User: I am looking at a nanobody designed against the KH-like domain of the GTPase Der from Haemophilus influenzae.

The target sequence is: QKMTTSLLTRILQMATDEHQPPMIGGRRIKLKYAHPGGYNPPIIVVHGNQMDKLPDSYKRYLSNYYRKSLKIIGSPIRLLFQEGS

The starting nanobody is: QVQLVESGGGLVQAGGSLRLSCAASGFTSSIDLMAWFRRAPGKEREFVAAIIFISNIPYYADSVKGRFTISRDHAKNTVSLQMNSLRPEDTAVYYCAAIRGGNKFINSPSGVDYWGQGTRVTVSA

Modelled complex:
Amino acid sequence: QKMTTSLLTRILQMATDEHQPPMIGGRRIKLKYAHPGGYNPPIIVVHGNQMDKLPDSYKRYLSNYYRKSLKIIGSPIRLLFQEGS
Amino acid sequence: QVQLVESGGGLVQAGGSLRLSCAASGFTSSIDLMAWFRRAPGKEREFVAAIIFISNIPYYADSVKGRFTISRDHAKNTVSLQMNSLRPEDTAVYYCAAIRGGNKFINSPSGVDYWGQGTRVTVSA
Repeated sequence: QKMTTSLLTRILQMATDEHQPPMIGGRRIKLKYAHPGGYNPPIIVVHGNQMDKLPDSYKRYLSNYYRKSLKIIGSPIRLLFQEGS
Repeated sequence: QVQLVESGGGLVQAGGSLRLSCAASGFTSSIDLMAWFRRAPGKEREFVAAIIFISNIPYYADSVKGRFTISRDHAKNTVSLQMNSLRPEDTAVYYCAAIRGGNKFINSPSGVDYWGQGTRVTVSA
């Protein structure tokens, strides 16, 4: 099961559609796309706006969503969040 | 006990170059990410560059893209920042940072688990 930008971005879109990121300071946090950051452990880099304001609970939600969607069992998954494109 | 030690700071004229190094010690497991942040007088710390340790994928602040290069020495658990075409606005204390574990924001100091003490860079006009 290969992690590609298109697959990871599609999973990101599904996750945000199911549970939208919050609004902070009158602006909704936007998650734009995701790409692989490494393998062993799996690292996924999520790009978006206002990433410094994303709540820890939402980061956990995304981590769990990716783990389930990619069927990763018994190993940690790492999400890293990058501001901008 | 984790320690990060920066070196390579100093005084340089605009247009010059400096190479910063950060040695990491005391880790029992792999670091996910190492980064450089900087703080100019009267300003908050701002992101400069980061590198994902296992893949060597780099990230740069827009203000330094094309001028700075982050790299990693696998054998010595060190990270370097090559700073070229330096400008007076690059004057700051540069801090090495390390992040272990996921669900972290690369561009924010709030996601950093370990900080170095900093090394001063002064760029004169």

How does it sit on the target?

Model: Its CDR3 runs alongside a target strand, making backbone hydrogen bonds to Leu79 and Phe81. CDR2 covers the neighbouring sheet around the target's Gly37, Ile43 and Val45, and CDR1 reaches the target's Arg78. Numbering is sequential along each chain and follows no antibody scheme. Every structure and outcome here comes from computational prediction, and none from measurement.

User: What does the first trial, asparagine 103 to valine in the binder, do?

Model: Asn103, in CDR3, rests against the target's Lys59 and shares a backbone hydrogen bond with its Leu79. The variant is predicted to bind more weakly, so the starting design stays. No reliable placement on the target emerges, which leaves no contacts to explain the drop.

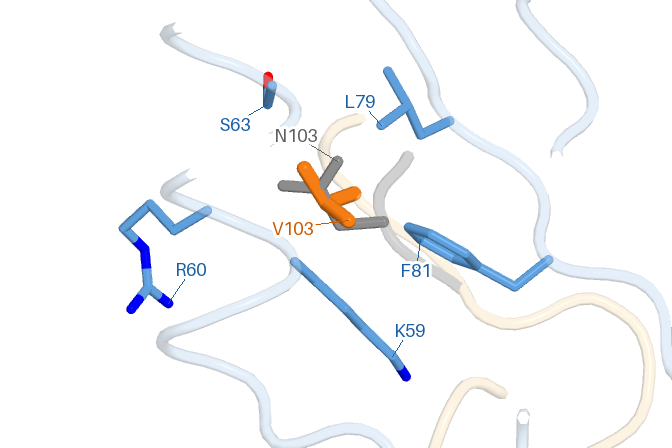
Asparagine 103 to valine, with the old side chain gray, the new one orange, and target residues including Lys59, Leu79 and Phe81 blue. Dashes in these pictures mark polar contacts in a single prediction; the discussion ignores those that don't recur across predictions.

User: What about tyrosine 59 to phenylalanine?

Model: The binder's Tyr59, in CDR2, hydrogen bonds to the target's His35 and lies against Val45 and Gln82. This mutation is predicted to be helpful, giving the best design so far. Phe59 loses the hydrogen bond but keeps both other contacts. The ring seems to be the useful part, and the hydroxyl may not repay the cost of shedding its water.

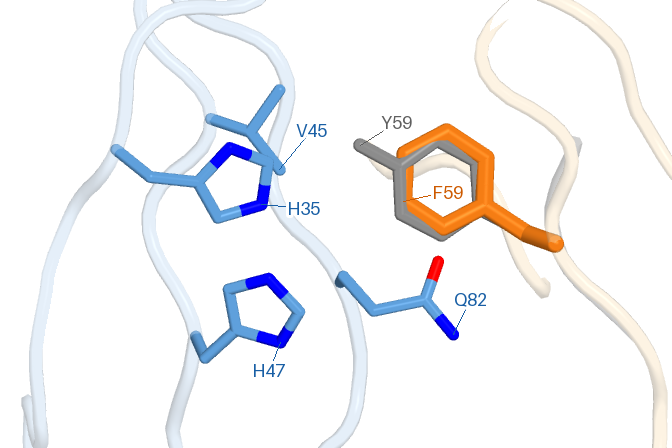
Tyrosine 59 to phenylalanine, beside the target's His35, Val45, His47 and Gln82.

User: And glycine 102 to glutamine together with isoleucine 106 to alanine?

Model: Both are in CDR3. Gly102 only grazes the target's Arg78 and Leu79, while Ile106 sits against Leu80 and Phe81 and pairs with the latter's backbone. The double mutant scores far below the best design so far and is dropped. Its position on the target is uncertain. Alanine could leave a hydrophobic gap, or glutamine could strain the loop, but this trial cannot separate the two.

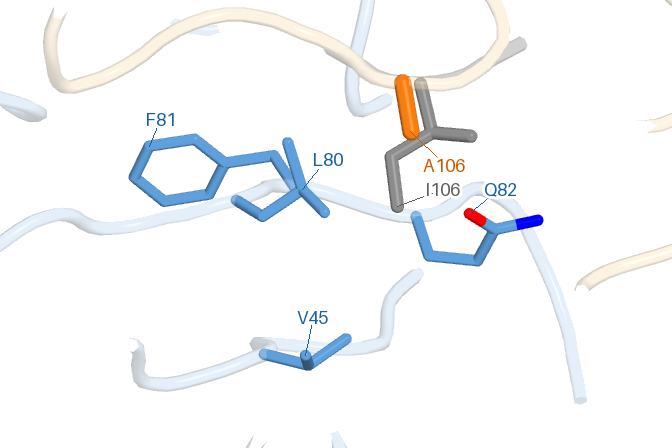
Isoleucine 106 to alanine, with the target's Val45, Leu80, Phe81 and Gln82.

User: How does asparagine 103 to glycine fare?

Model: In the design carrying Phe59, Asn103 only brushes the target's Lys59, Arg60, Ser63, Leu79 and Phe81. Glycine is predicted to be harmful and is not kept. There is no dependable model of the bound variant, though added flexibility in the loop is a plausible cause.

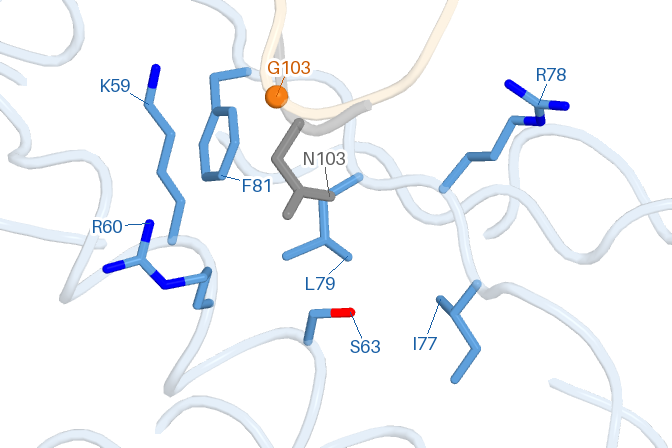
Asparagine 103 to glycine, near the target's Lys59, Ser63, Leu79 and Phe81.

User: What does asparagine 103 to valine do in the Phe59 design?

Model: It replaces the same lightly engaged asparagine, between the target's helix and strand. This time the variant is predicted to bind more tightly and becomes the best design so far. Val103 nestles against the target's Lys59, Leu79 and Phe81. The binder's Gly102 also gains a backbone hydrogen bond to Leu79, and its Lys104 now touches Leu80.

Valine is hydrophobic and favors extended backbones, which may suit this strand pairing. Yet the same mutation scores below the start when the binder has Tyr59, so the benefit depends on context in a way the contacts do not explain.

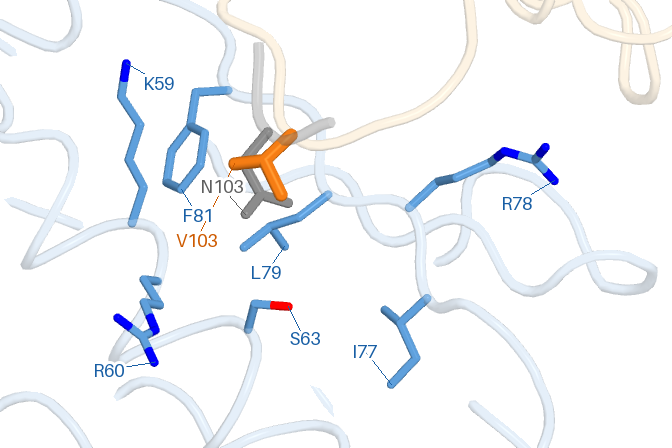
Asparagine 103 to valine, among target residues including Lys59, Arg78, Leu79 and Phe81.

User: What happens with isoleucine 54 to lysine?

Model: Ile54, in CDR2, covers the target's Gly38 and Ile43. The variant is predicted to bind much more weakly, so isoleucine stays. The prediction settles on no clear binding arrangement. A long, charged side chain is probably a poor match for this small nonpolar patch.

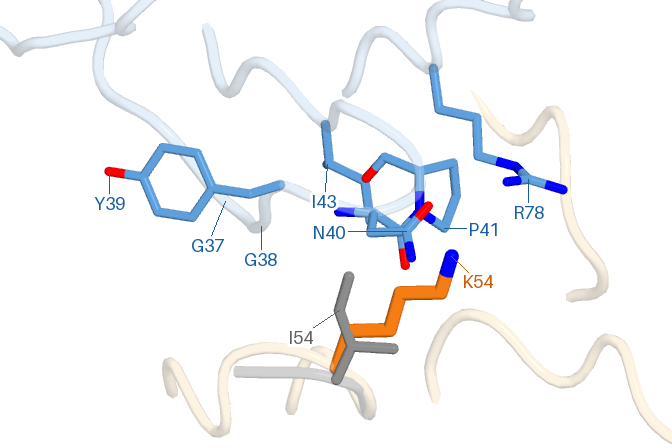
Isoleucine 54 to lysine, laid onto the earlier design's pose near the target's Gly38, Pro41 and Ile43.

User: And asparagine 107 to aspartate?

Model: Asn107, in CDR3, touches the target's Glu83 and hydrogen bonds to its backbone. The mutation is predicted to be very harmful and is discarded. The variant cannot be placed with confidence, but chemistry suggests a reason: aspartate lacks the amide's hydrogen bond donor and would bring a negative charge close to a glutamate.

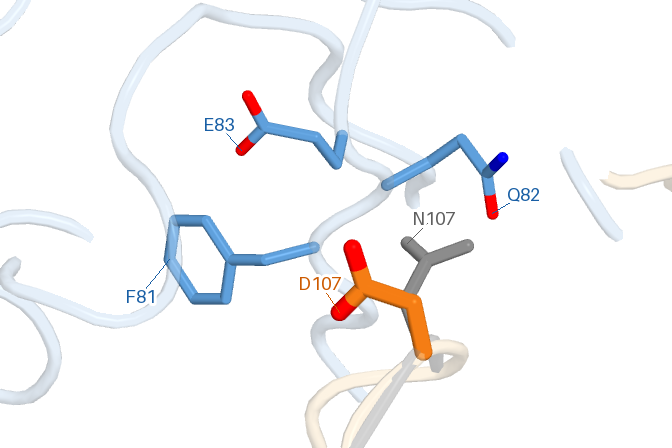
Asparagine 107 to aspartate, overlaid on the earlier design's pose beside the target's Phe81, Gln82 and Glu83.

User: What about phenylalanine 105 to isoleucine?

Model: Phe105, in CDR3, spans the target's Met51, Asp52, Phe81 and Glu83. The variant scores below the best design so far and is set aside. Ile105 still reaches Met51 and Asp52 but loses the other two, so it probably gives up contact area without offering anything in return.

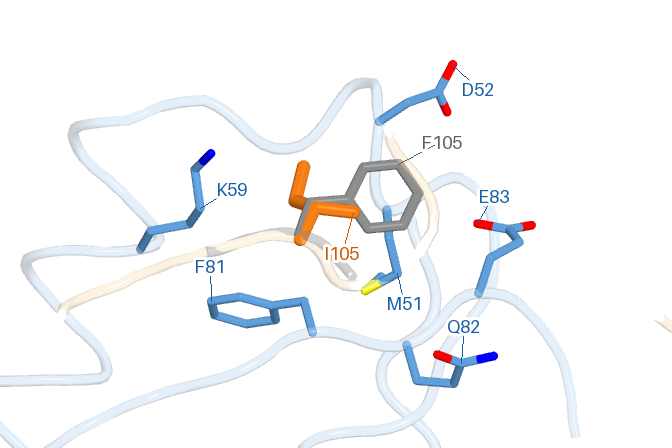
Phenylalanine 105 to isoleucine, with the target's Met51, Asp52, Phe81 and Glu83.

User: And phenylalanine 105 to asparagine?

Model: This removes the same ring from between the target's Met51 and Phe81. The variant is predicted to bind more tightly and is carried forward. Asn105 hydrogen bonds to the target's Met51 backbone and to Lys59. The binder's Ile106 gains a contact with the target's Gln82, and Asn107 a hydrogen bond to it, while Lys104 loses its contact with Leu80. Well-placed polar bonds appear to be worth more than bulk at this site, which is lined with charged residues.

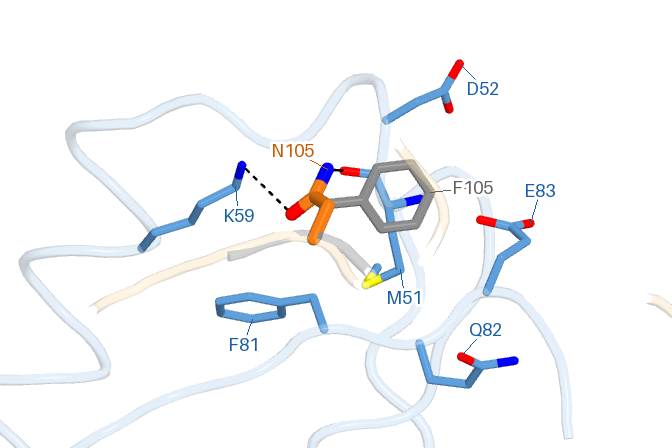
Phenylalanine 105 to asparagine, with the target's Met51, Asp52, Lys59 and Gln82.

User: What comes of phenylalanine 53 to proline plus proline 58 to threonine?

Model: Neither of these CDR2 residues makes lasting contact with the target. The pair is predicted to be helpful, and both join the best design so far. The new residues make no consistent contact either, but the binder's Ile57 now leans on the target's His35. A change in loop shape may be responsible, though neither mutation can be credited alone.

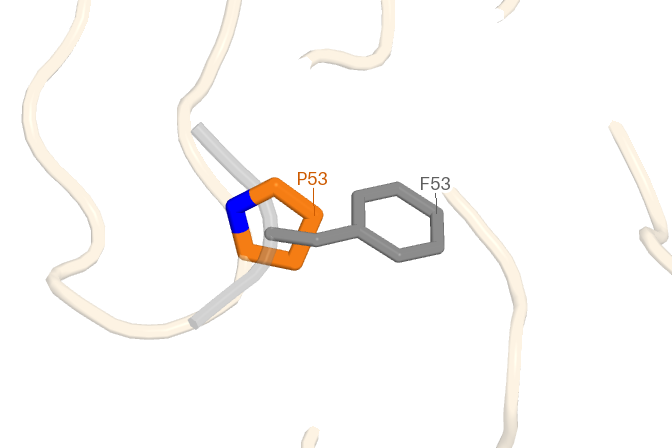
Phenylalanine 53 to proline, with no target residue near enough to be drawn.

User: How about asparagine 105 to tyrosine?

Model: Asn105 holds hydrogen bonds to the target's Met51 backbone and Lys59. Tyrosine scores far below it, so asparagine remains. Tyr105 lies against Met51, Asp52, Phe81 and Glu83, much as phenylalanine does. Both hydrogen bonds disappear, as do the links from the binder's Ile106 and Asn107 to Gln82. This supports the idea that a small polar residue here also lets its neighbours settle against the target.

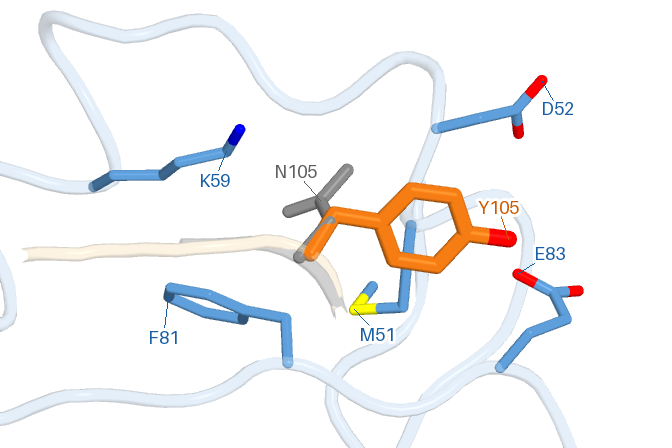
Asparagine 105 to tyrosine, beside the target's Met51, Asp52, Lys59, Phe81 and Glu83.

User: What does isoleucine 106 to tyrosine do?

Model: Ile106 now contacts the target's Leu80, Phe81 and Gln82 and retains its backbone bond to Phe81. The variant is predicted to bind far more weakly and is dropped. It has no trustworthy bound structure, so I can only suggest that the ring is too large for the space.

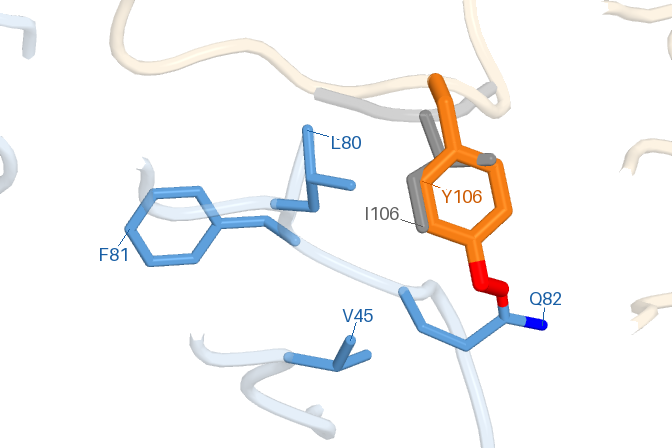
Isoleucine 106 to tyrosine, near the target's Val45, Leu80, Phe81 and Gln82.

User: And isoleucine 106 to leucine?

Model: The starting point is again isoleucine against the target's Leu80, Phe81 and Gln82. Leucine is predicted to be very harmful too, and is not kept. It preserves all those contacts and the backbone bond, while the binder's Ile57 loses touch with the target's His35. That hardly explains so large a drop. Isoleucine branches closer to the backbone, which may help hold this stretch extended.

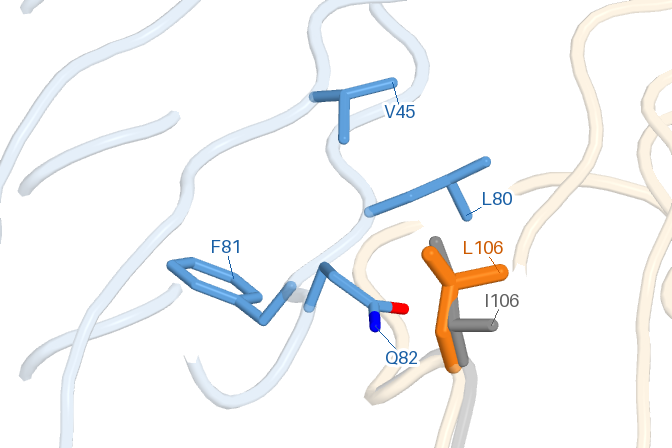
Isoleucine 106 to leucine, facing the target's Val45, Leu80, Phe81 and Gln82.

User: What about aspartate 32 to histidine?

Model: Asp32, in CDR1, touches the target's Ile43 and Arg78 and forms a salt bridge with the arginine. The variant scores far below the best design so far, so aspartate stays. His32 contacts the target's Pro41 and hydrogen bonds to Arg78, but the salt bridge is gone, along with the contact between the binder's Ile57 and His35. A hydrogen bond apparently cannot replace the charge pairing.

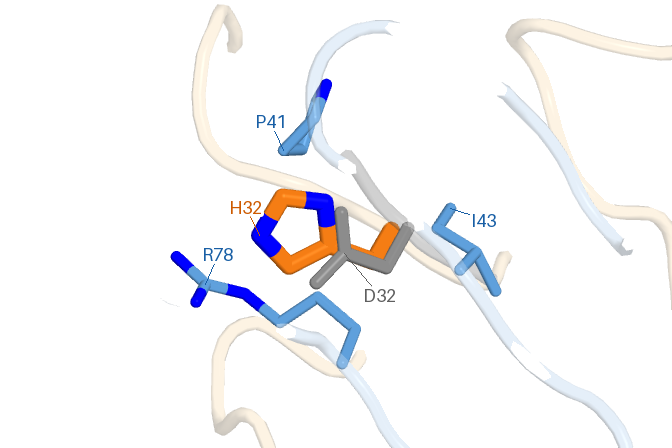
Aspartate 32 to histidine, with the target's Pro41, Ile43 and Arg78.

User: How do phenylalanine 59 to leucine and isoleucine 106 to methionine fare together?

Model: Phe59 lies against the target's Val45 and Gln82, and Ile106 along Leu80 to Gln82. This variant is predicted to bind much more weakly, and neither mutation is kept. Leu59 retains its partners, while Met106 keeps the backbone bond to Phe81 but no longer rests against that residue. The binder's Ile52 and Ile57 lose Leu80 and His35 respectively, and its Asn105 gains contact with Met51 but loses the bond to Lys59. The altered shapes may unsettle both loops, though each mutation's share is unknown.

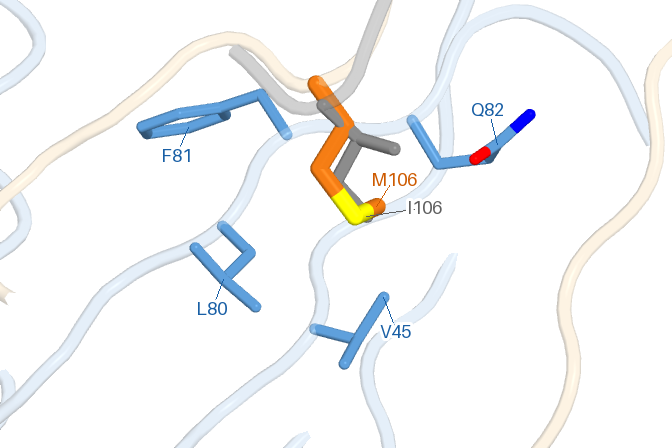
Isoleucine 106 to methionine, beside the target's Val45, Leu80, Phe81 and Gln82.

User: And lysine 104 to methionine?

Model: Lys104, in CDR3, pairs through its backbone with the target's Leu79 and Phe81. The mutation is predicted to be harmful, so lysine stays. Met104 keeps those bonds and adds contact with Leu80, but the binder's Val103 loses Leu79 and Phe81, and its Ile57 loses His35. The local gain seems to cost a better fit elsewhere.

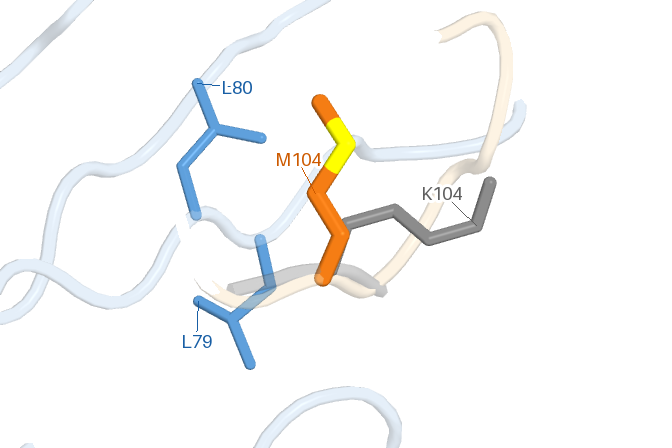
Lysine 104 to methionine, next to the target's Leu79 and Leu80.

User: Which design is best overall?

Model: It is the one carrying Pro53, Thr58, Phe59, Val103 and Asn105. It is predicted to bind far more tightly than the start, and its interface is modelled with confidence.

Its sequence is: QVQLVESGGGLVQAGGSLRLSCAASGFTSSIDLMAWFRRAPGKEREFVAAIIPISNITFYADSVKGRFTISRDHAKNTVSLQMNSLRPEDTAVYYCAAIRGGVKNINSPSGVDYWGQGTRVTVSA

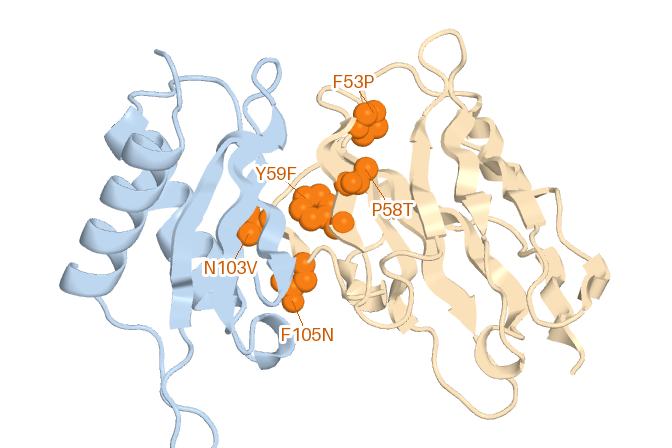
The whole final complex, with the target pale blue, the binder pale orange, and side chains that differ from the start as orange spheres.

User: So what does this target want from a binder?

Model: The predictions favor a CDR3 whose backbone, at positions 102, 104 and 106, pairs with the target's Leu79 and Phe81. Along that stretch they prefer a compact hydrophobic valine at 103, given Phe59 in the binder, and lysine over methionine at 104. They also favor isoleucine at 106, flanked by small hydrogen-bonding amides: Asn105 for the target's Met51 and Lys59, and Asn107 for its Gln82 and Glu83.

In CDR2 they favor nonpolar side chains over the target's sheet, namely Ile52, Ile54, Ile57 and Phe59, with Pro53 and Thr58 as a pair. Ser55 bonds to the target's Gly37 backbone, although positions 52, 55 and 57 are untested. In CDR1, a negative charge at 32 suits the target's Arg78.

The predictions argue against lysine at 54, aspartate at 107, glycine at 103, bulky residues at 105 and giving up the salt bridge. They also disfavor replacing Ile106, even with something as similar as leucine.